Side-chain changes at the interface of a nanobody with LsrG

The target was the autoinducer 2-degrading protein LsrG from Alphaproteobacteria: MFVVTVEVVLKEDVIEELRSAFLAMDKASAEEAGCIKYVSSADVHDPRIIRIYEEWESMDALTLHFKTPHMTEFQKVFASVEASSMQAKVYEISRELPFPN

The starting binder was a nanobody (VHH): QVQLVESGGGLVQAGGSLTLSCVASGRSIIFFTMGWFRQAPGKEREFVAAINGNDGSTNYADSVKGRFTISRDDAKNTVYLQMNSLKPEETAVYYCAALAFYYLGTEEEDYLYWGQGTQVTVSS

Structure prediction before any mutation:
């Protein structure tokens, strides 16, 4: 299982203009084969900060995700705004541990 | 909305060096993945090099590893391809391309924006 974390800090607070694009992307991505979870969130303290949390069954599934039509459309959205920072990381999960008592 | 213009192509002798530039306009490319592709006459366009907008990591086609270097100057909104020890078979039109996301793509279908290309001719 693979976890992807994305954090984007936009130069301007334009989340309302982008909301429908994020909703469409999240919905389409969650329907992909091998997608376990795909959720976009705005930071509660700073609406310019957007975080995407993803879970994928395999790297092959994640690689195919980047070739989907909804990814191509989302690239256009990202190209229309400016970010002050962006980070994306992929983690391979060795195991899920029980919550500590 | 992103315009890419390549420059720096020309005629060079085998074993020589050349630096290509790609100037972006309309938008900052600081977090875009940027790539170089080339197309020789009668062949399909092929991947040469890419530099990731997320962490600056690079990928090169096996045929150019150790001889070509991709780099970026975000203050100038510009990407470079340093080509050393050039071979005649590297004669091609070289294209700059942009992927407006963090994925490091090696296929031309991964890239959304393209320049018009610059000709590189390597003579024997």
């Amino acid at each position: 299982m693979f976890v992807v974390t994305v954090e984007v800090v936009l130069k301007e607070d334009v989340i309302e203009e982008l909301r429908s694009a994020f909703l469409a992307m999240d919905k389409a991505s969650a329907e992909e084969a091998g997608c376990i979870k795909y959720v976009s969130s705005a930071d509660v303290h700073d609406p310019r900060i957007i975080r995407i949390y993803e879970e994928w069954e395999s790297m092959d599934a994640l690689t195919l995700h980047f070739k989907t039509p909804h990814m191509t459309e989302f690239q256009k959205v990202f190209a229309s705004v400016e970010a002050s920072s962006m980070q994306a990381k992929v983690y391979e999960i060795s195991r899920e541990l029980p919550f500590p008592n | 909305q992103v315009q890419l213009v390549e420059s720096g192509g020309g005629l060079v002798q085998a074993g020589g060096s050349l630096t290509l530039s790609c100037v972006a306009s309309g938008r900052s490319i600081i977090f875009f993945t940027m790539g170089w592709f080339r197309q020789a006459p009668g062949k399909e366009r092929e991947f040469v090099a890419a530099i990731n907008g997320n962490d600056g990591s690079t990928n090169y086609a096996d045929s150019v590893k150790g001889r070509f270097t991709i780099s970026r100057d975000d203050a100038k909104n510009t990407v470079y391809l340093q080509m050393n020890s050039l071979k005649p078979e590297e004669t091609a039109v070289y294209y700059c391309a942009a992927l407006a996301f963090y994925y490091l793509g090696t296929e031309e279908e991964d890239y959304l924006y393209w320049g018009q290309g610059t000709q590189v001719t390597v003579s024997s």

The site on LsrG comprised a helical face from L62 to S80, a loop from V81 to A83, and strand residues including V6, V8 and S84 to A88. The binder's CDR1 lay along the loop and its flanks, CDR2 met the strand, and CDR3 covered the helical face. Numbering is sequential along each chain; changed residues are the binder's, and their contact partners the target's. All structures and effects on binding were predicted computationally, and none was measured. Each trial was compared with the reference, the best design up to that point.

Trial 1 combined F101W and Y103I in CDR3, where F101 touched M71, F74 and F78, and Y103 touched F66. The result was a predicted loss. W101 reached further, to V6, V8, I52 and M86, and I103 still met F66, so the contacts did not explain the loss.

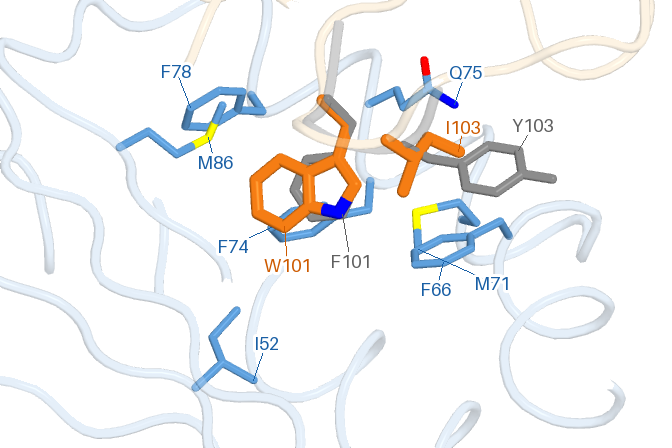
F101W and Y103I near target F66, M71, F74 and F78, with old side chains gray, new ones orange and target residues blue. Here and below, any dashes link polar atoms that lie close in one sampled model; some don't hold up in repeat predictions, and the text doesn't count them.

Trial 2 made F31Y, A100D and Y103V. F31 lay along A83 to M86, A100 hydrogen-bonded to Q75 through its backbone, and Y103 met F66. The calculation strongly disfavored the variant and could not place it reliably. An aspartate near a hydrophobic surface may have been costly, but no change was isolated.

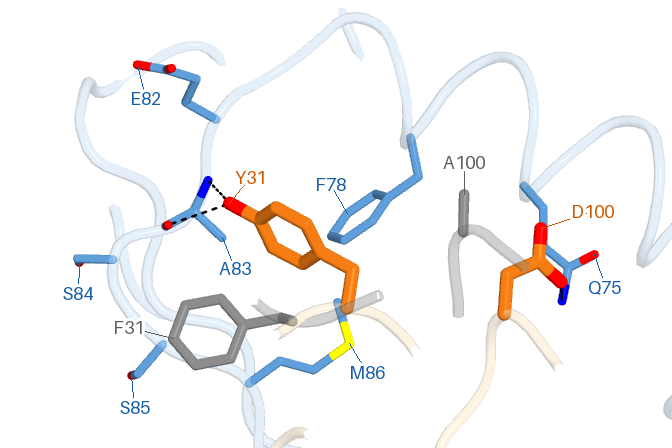
F31Y and A100D with target Q75, F78 and E82 to M86.

Trial 3 introduced L99M and Y113L, at residues resting on Q75 and A79, respectively. It came out far behind in the prediction. No dependable binding geometry emerged, leaving the cause open.

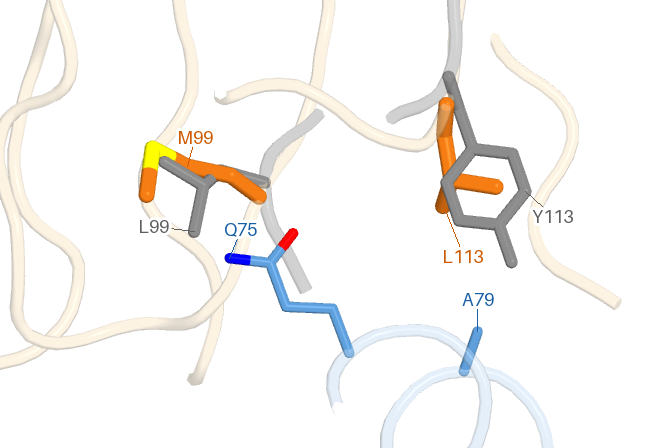
L99M and Y113L with target Q75 and A79.

Trial 4 tested F31L alone, replacing the ring that lay along A83 to M86. This gave a large predicted gain and became the reference. L31 kept A83 and M86 but exchanged S84 and S85 for F78, while the backbone of binder S28 gained a hydrogen bond to E82. The smaller, branched side chain probably fitted the hydrophobic surface beside F78 better than a flat ring.

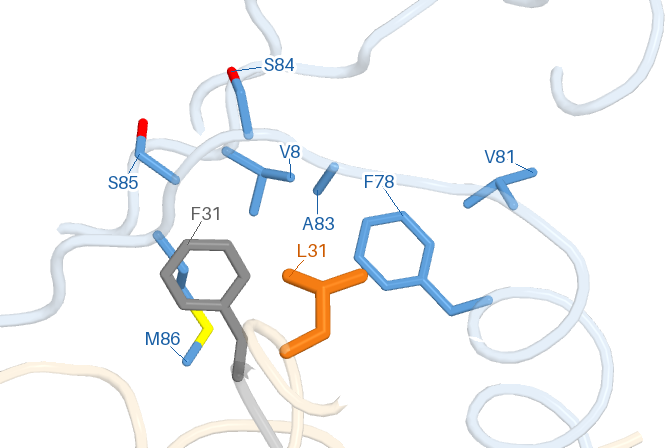
F31L with target F78, V81 and A83 to M86.

Trial 5 made Y102L, where tyrosine touched F66 and A88. The variant was predicted to bind worse. Leucine met M86 and A88 but left F66, and binder A100 lost its hydrogen bond to Q75. The longer aromatic side chain may have braced CDR3 by spanning helix and strand.

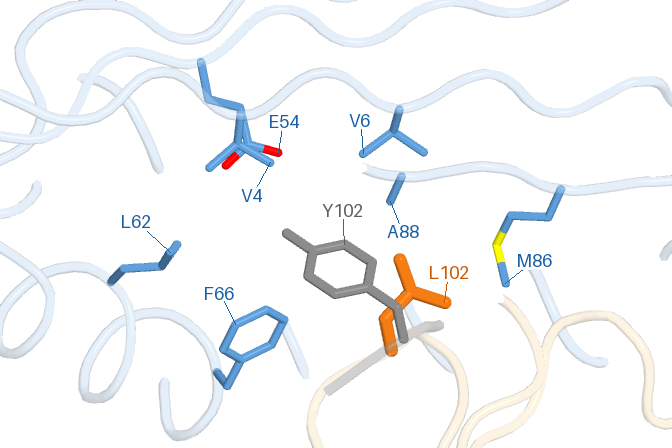
Y102L with target V6, F66, M86 and A88.

Trial 6 combined A100N, D110W and Y113E. A100 bonded to Q75, D110 formed a salt bridge with K67, and Y113 covered A79. A large predicted loss followed, with no reliable placement of the binder. Removing a charge pair and putting a carboxylate beside alanine were both plausible costs.

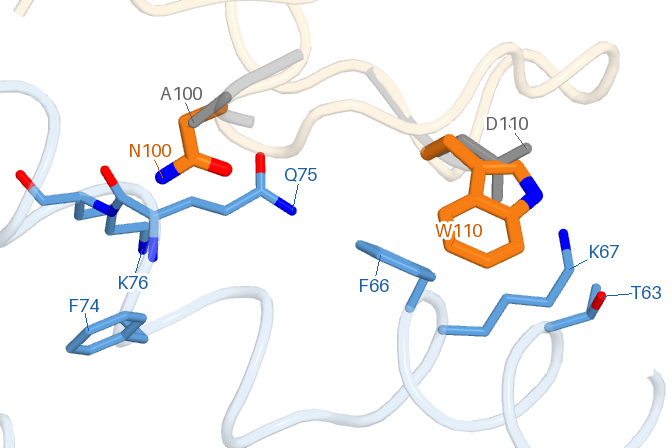
D110W and A100N, overlaid on the reference pose, with target F66, K67 and Q75.

Trial 7 paired G26I with E107D, at residues that only grazed E82 and K67, respectively. The calculation favored the pair, and both were carried forward. I26 merely brushed A79, but D107 formed a salt bridge with K67, and binder R27 and S28 made new hydrogen bonds to the backbone of A79 and A83. Either a better-placed carboxylate or a less flexible CDR1 could have been responsible.

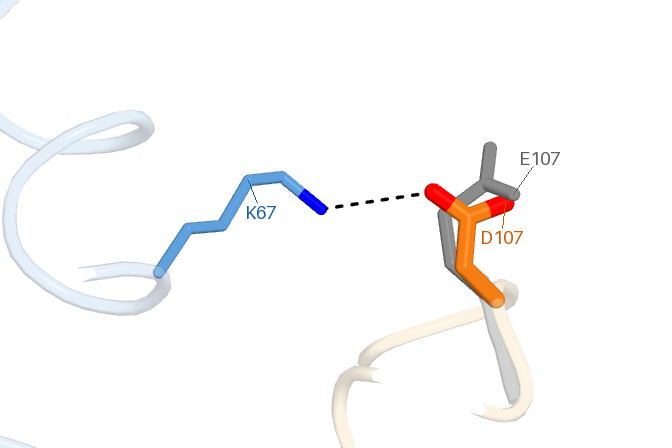
E107D with target K67.

Trial 8 made L99F and L112D. L99 scarcely reached Q75, whereas L112 lay against Q75 and K76. The variant came out behind in the prediction. F99 engaged F66, M71 and Q75, but D112 lost K76 despite its opposite charge, and binder R27 lost its backbone bond to A79. These losses perhaps outweighed the added packing.

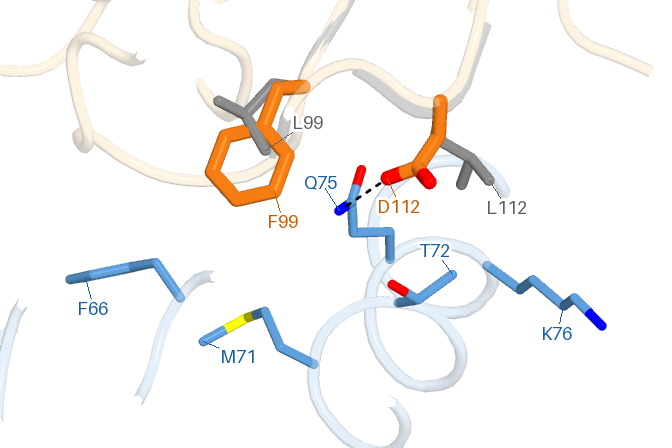
L112D and L99F with target F66, M71, Q75 and K76.

Trial 9 combined N54G, F101W and Y103L. N54 bonded to the backbone of A88, F101 sat among M71, F74, F78 and M86, and Y103 touched T63 and F66. The calculation disfavored the set. W101 again reached V6, V8 and I52, but G54 lost the hydrogen bond and L103 lost T63, which may have offset any benefit from the larger ring.

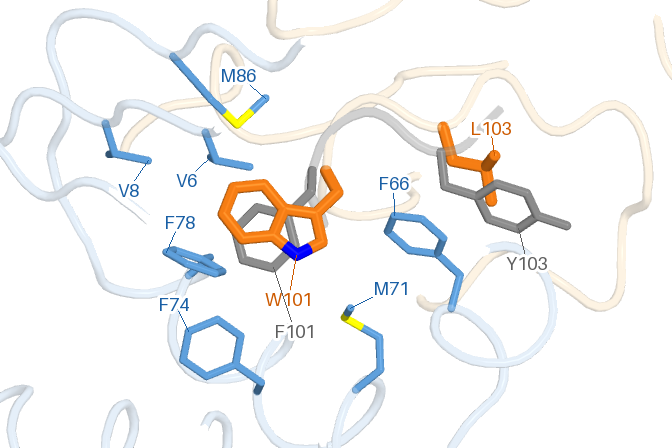
F101W and Y103L with target V6, V8, F66, F74 and F78.

Trial 10 tested A100H, replacing the alanine that touched and bonded to Q75. It was predicted to bind worse. Histidine kept that bond and added F66 and M71, but neighboring binder F101 lost M71 and F74. The polar ring seemed to compete with its neighbor for the same surface.

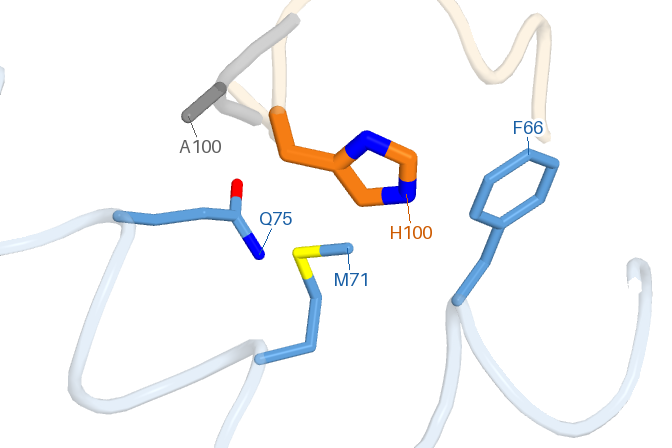
A100H with target F66, M71 and Q75.

Trial 11 made S28A, F32I and L99I. S28 bonded to the backbone of A83, F32 rested on F78 and A79, and L99 grazed Q75. The predicted loss was large. A28 lacked the hydrogen bond, I32 had no lasting contact, and I99 remained marginal, suggesting that CDR1 had lost its support.

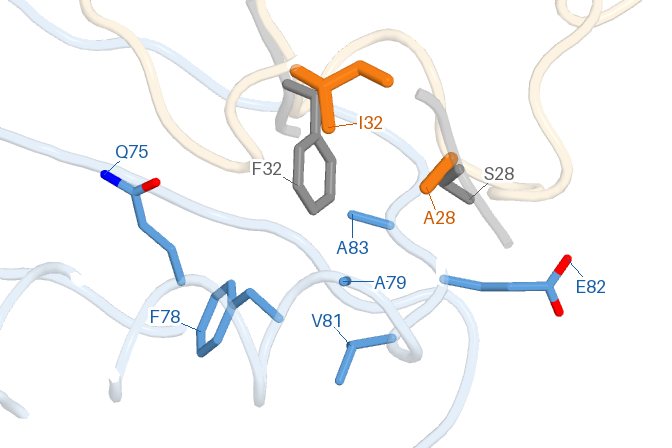
S28A and F32I with target F78, A79, E82 and A83.

Trial 12 combined N52D, A100L and F101W. N52 had no stable partner, A100 bonded to Q75, and F101 touched M71, F74, F78 and M86. The variant came out ahead in the prediction and became the reference. D52 remained unengaged, L100 kept the bond while adding F74 and F78, and W101 exchanged M71 for V8 and F66. The larger pair probably filled the hydrophobic patch more completely, although no single change could be credited. Unlike the earlier tryptophan variants, this one retained binder Y103.

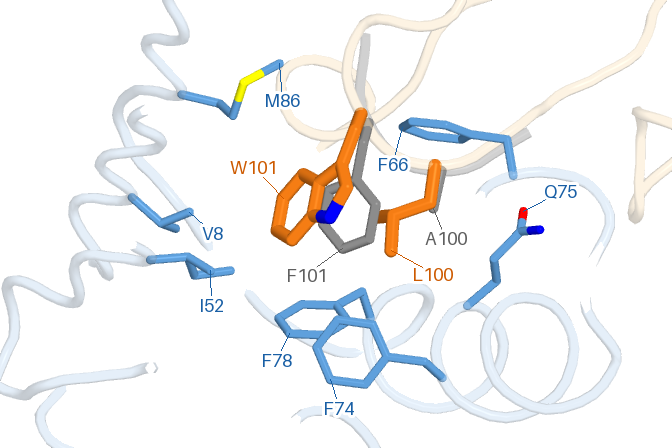
F101W and A100L with target V8, F66, F74, Q75 and F78.

Trial 13 introduced S28K, N54V and D107W. The old residues bonded to the backbone of A83, the backbone of A88 and the charged group of K67, respectively. Binding was predicted to be far worse, and the complex could not be modelled with confidence. Removing these polar anchors together was a likely cause.

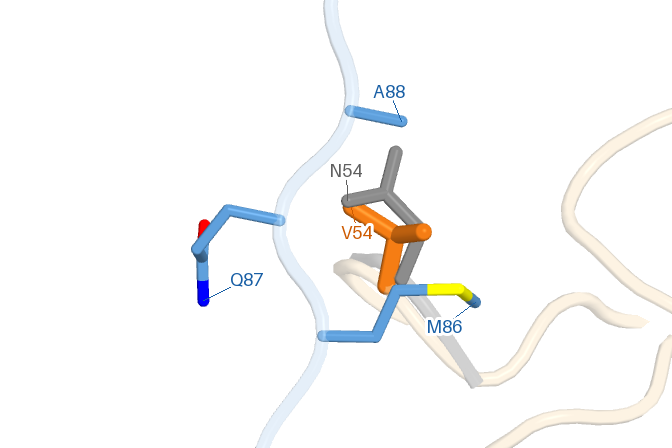
N54V with target M86, Q87 and A88.

Trial 14 made I26V, S28F and D107L, where I26 brushed A79, S28 bonded to A83, and D107 paired with K67. The calculation strongly disfavored it. V26 stayed peripheral, F28 lay along V81 to A83 without the hydrogen bond, and L107 hardly reached K67. Nonpolar contact apparently could not replace the polar interactions.

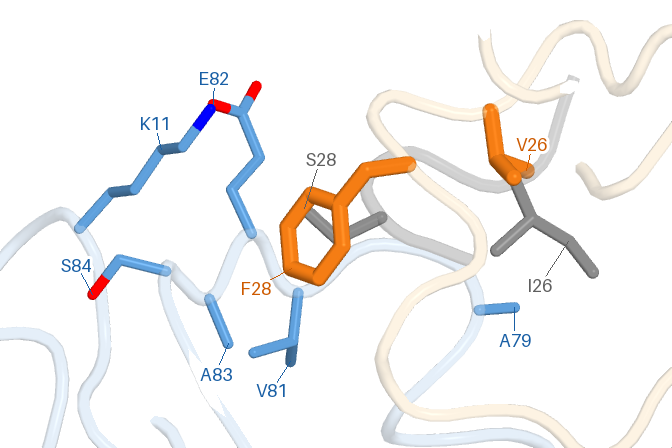
S28F and I26V with target A79 and V81 to S84.

Trial 15 combined S28T with the reversions I26G and L31F. S28 bonded to A83, I26 grazed A79, and L31 touched F78, V81, A83 and M86. The variant fell far behind in the prediction. G26 and T28 made no sustained contact, F31 returned to the stretch from A83 to M86, and binder R27 lost a salt bridge with E82. This agreed with the earlier preference for leucine, though the other changes may have contributed.

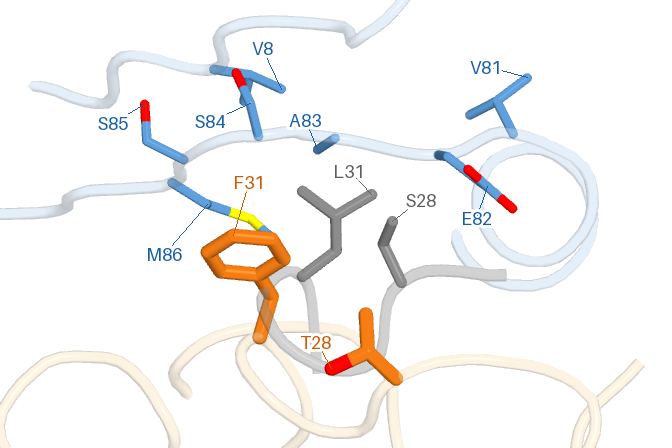
L31F and S28T with target V8 and V81 to M86.

Trial 16 paired L31M with L112K. L31 sat among F78, V81, A83 and M86, and L112 against Q75 and K76. The outcome was a predicted loss. M31 traded M86 for V8, while K112 hydrogen-bonded to T72 but left K76. Methionine's flexibility or repulsion between the lysines might have been responsible.

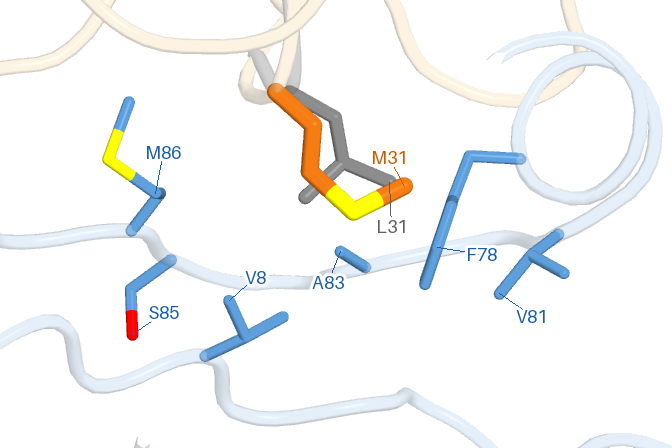
L31M with target V8, F78, V81, A83 and M86.

The best design was that of trial 12, carrying G26I, F31L, N52D, A100L, F101W and E107D. It had a confidently modelled interface and was predicted to bind far better than the start.

Its sequence was: QVQLVESGGGLVQAGGSLTLSCVASIRSIILFTMGWFRQAPGKEREFVAAIDGNDGSTNYADSVKGRFTISRDDAKNTVYLQMNSLKPEETAVYYCAALLWYYLGTDEEDYLYWGQGTQVTVSS

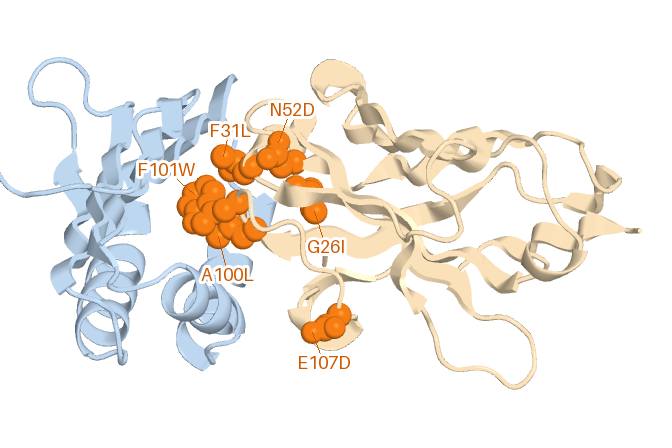
The final complex, with the target pale blue, the binder pale orange and side chains differing from the start as orange spheres.

Overall, the predictions favored a hydrophobic center held by polar edges. At the center, binder L31, F32, L100 and W101 surrounded target F78, while the tyrosines at binder positions 102 and 103 met target F66. Single changes supported leucine over phenylalanine at 31 and tyrosine over leucine at 102; most other preferences rested on combined changes. At the edges, the favored binder used R27, S28 and N54 to hydrogen-bond with the target backbone, aspartates at 107 and 110 to pair with target K67, and L112 and Y113 to cover target Q75, K76 and A79. The predictions argued against histidine at binder position 100 and, less directly, against other polar residues there, aliphatic replacements for F32 or Y103, charge at 112, and exchanging hydrogen bonds or salt bridges for bulk.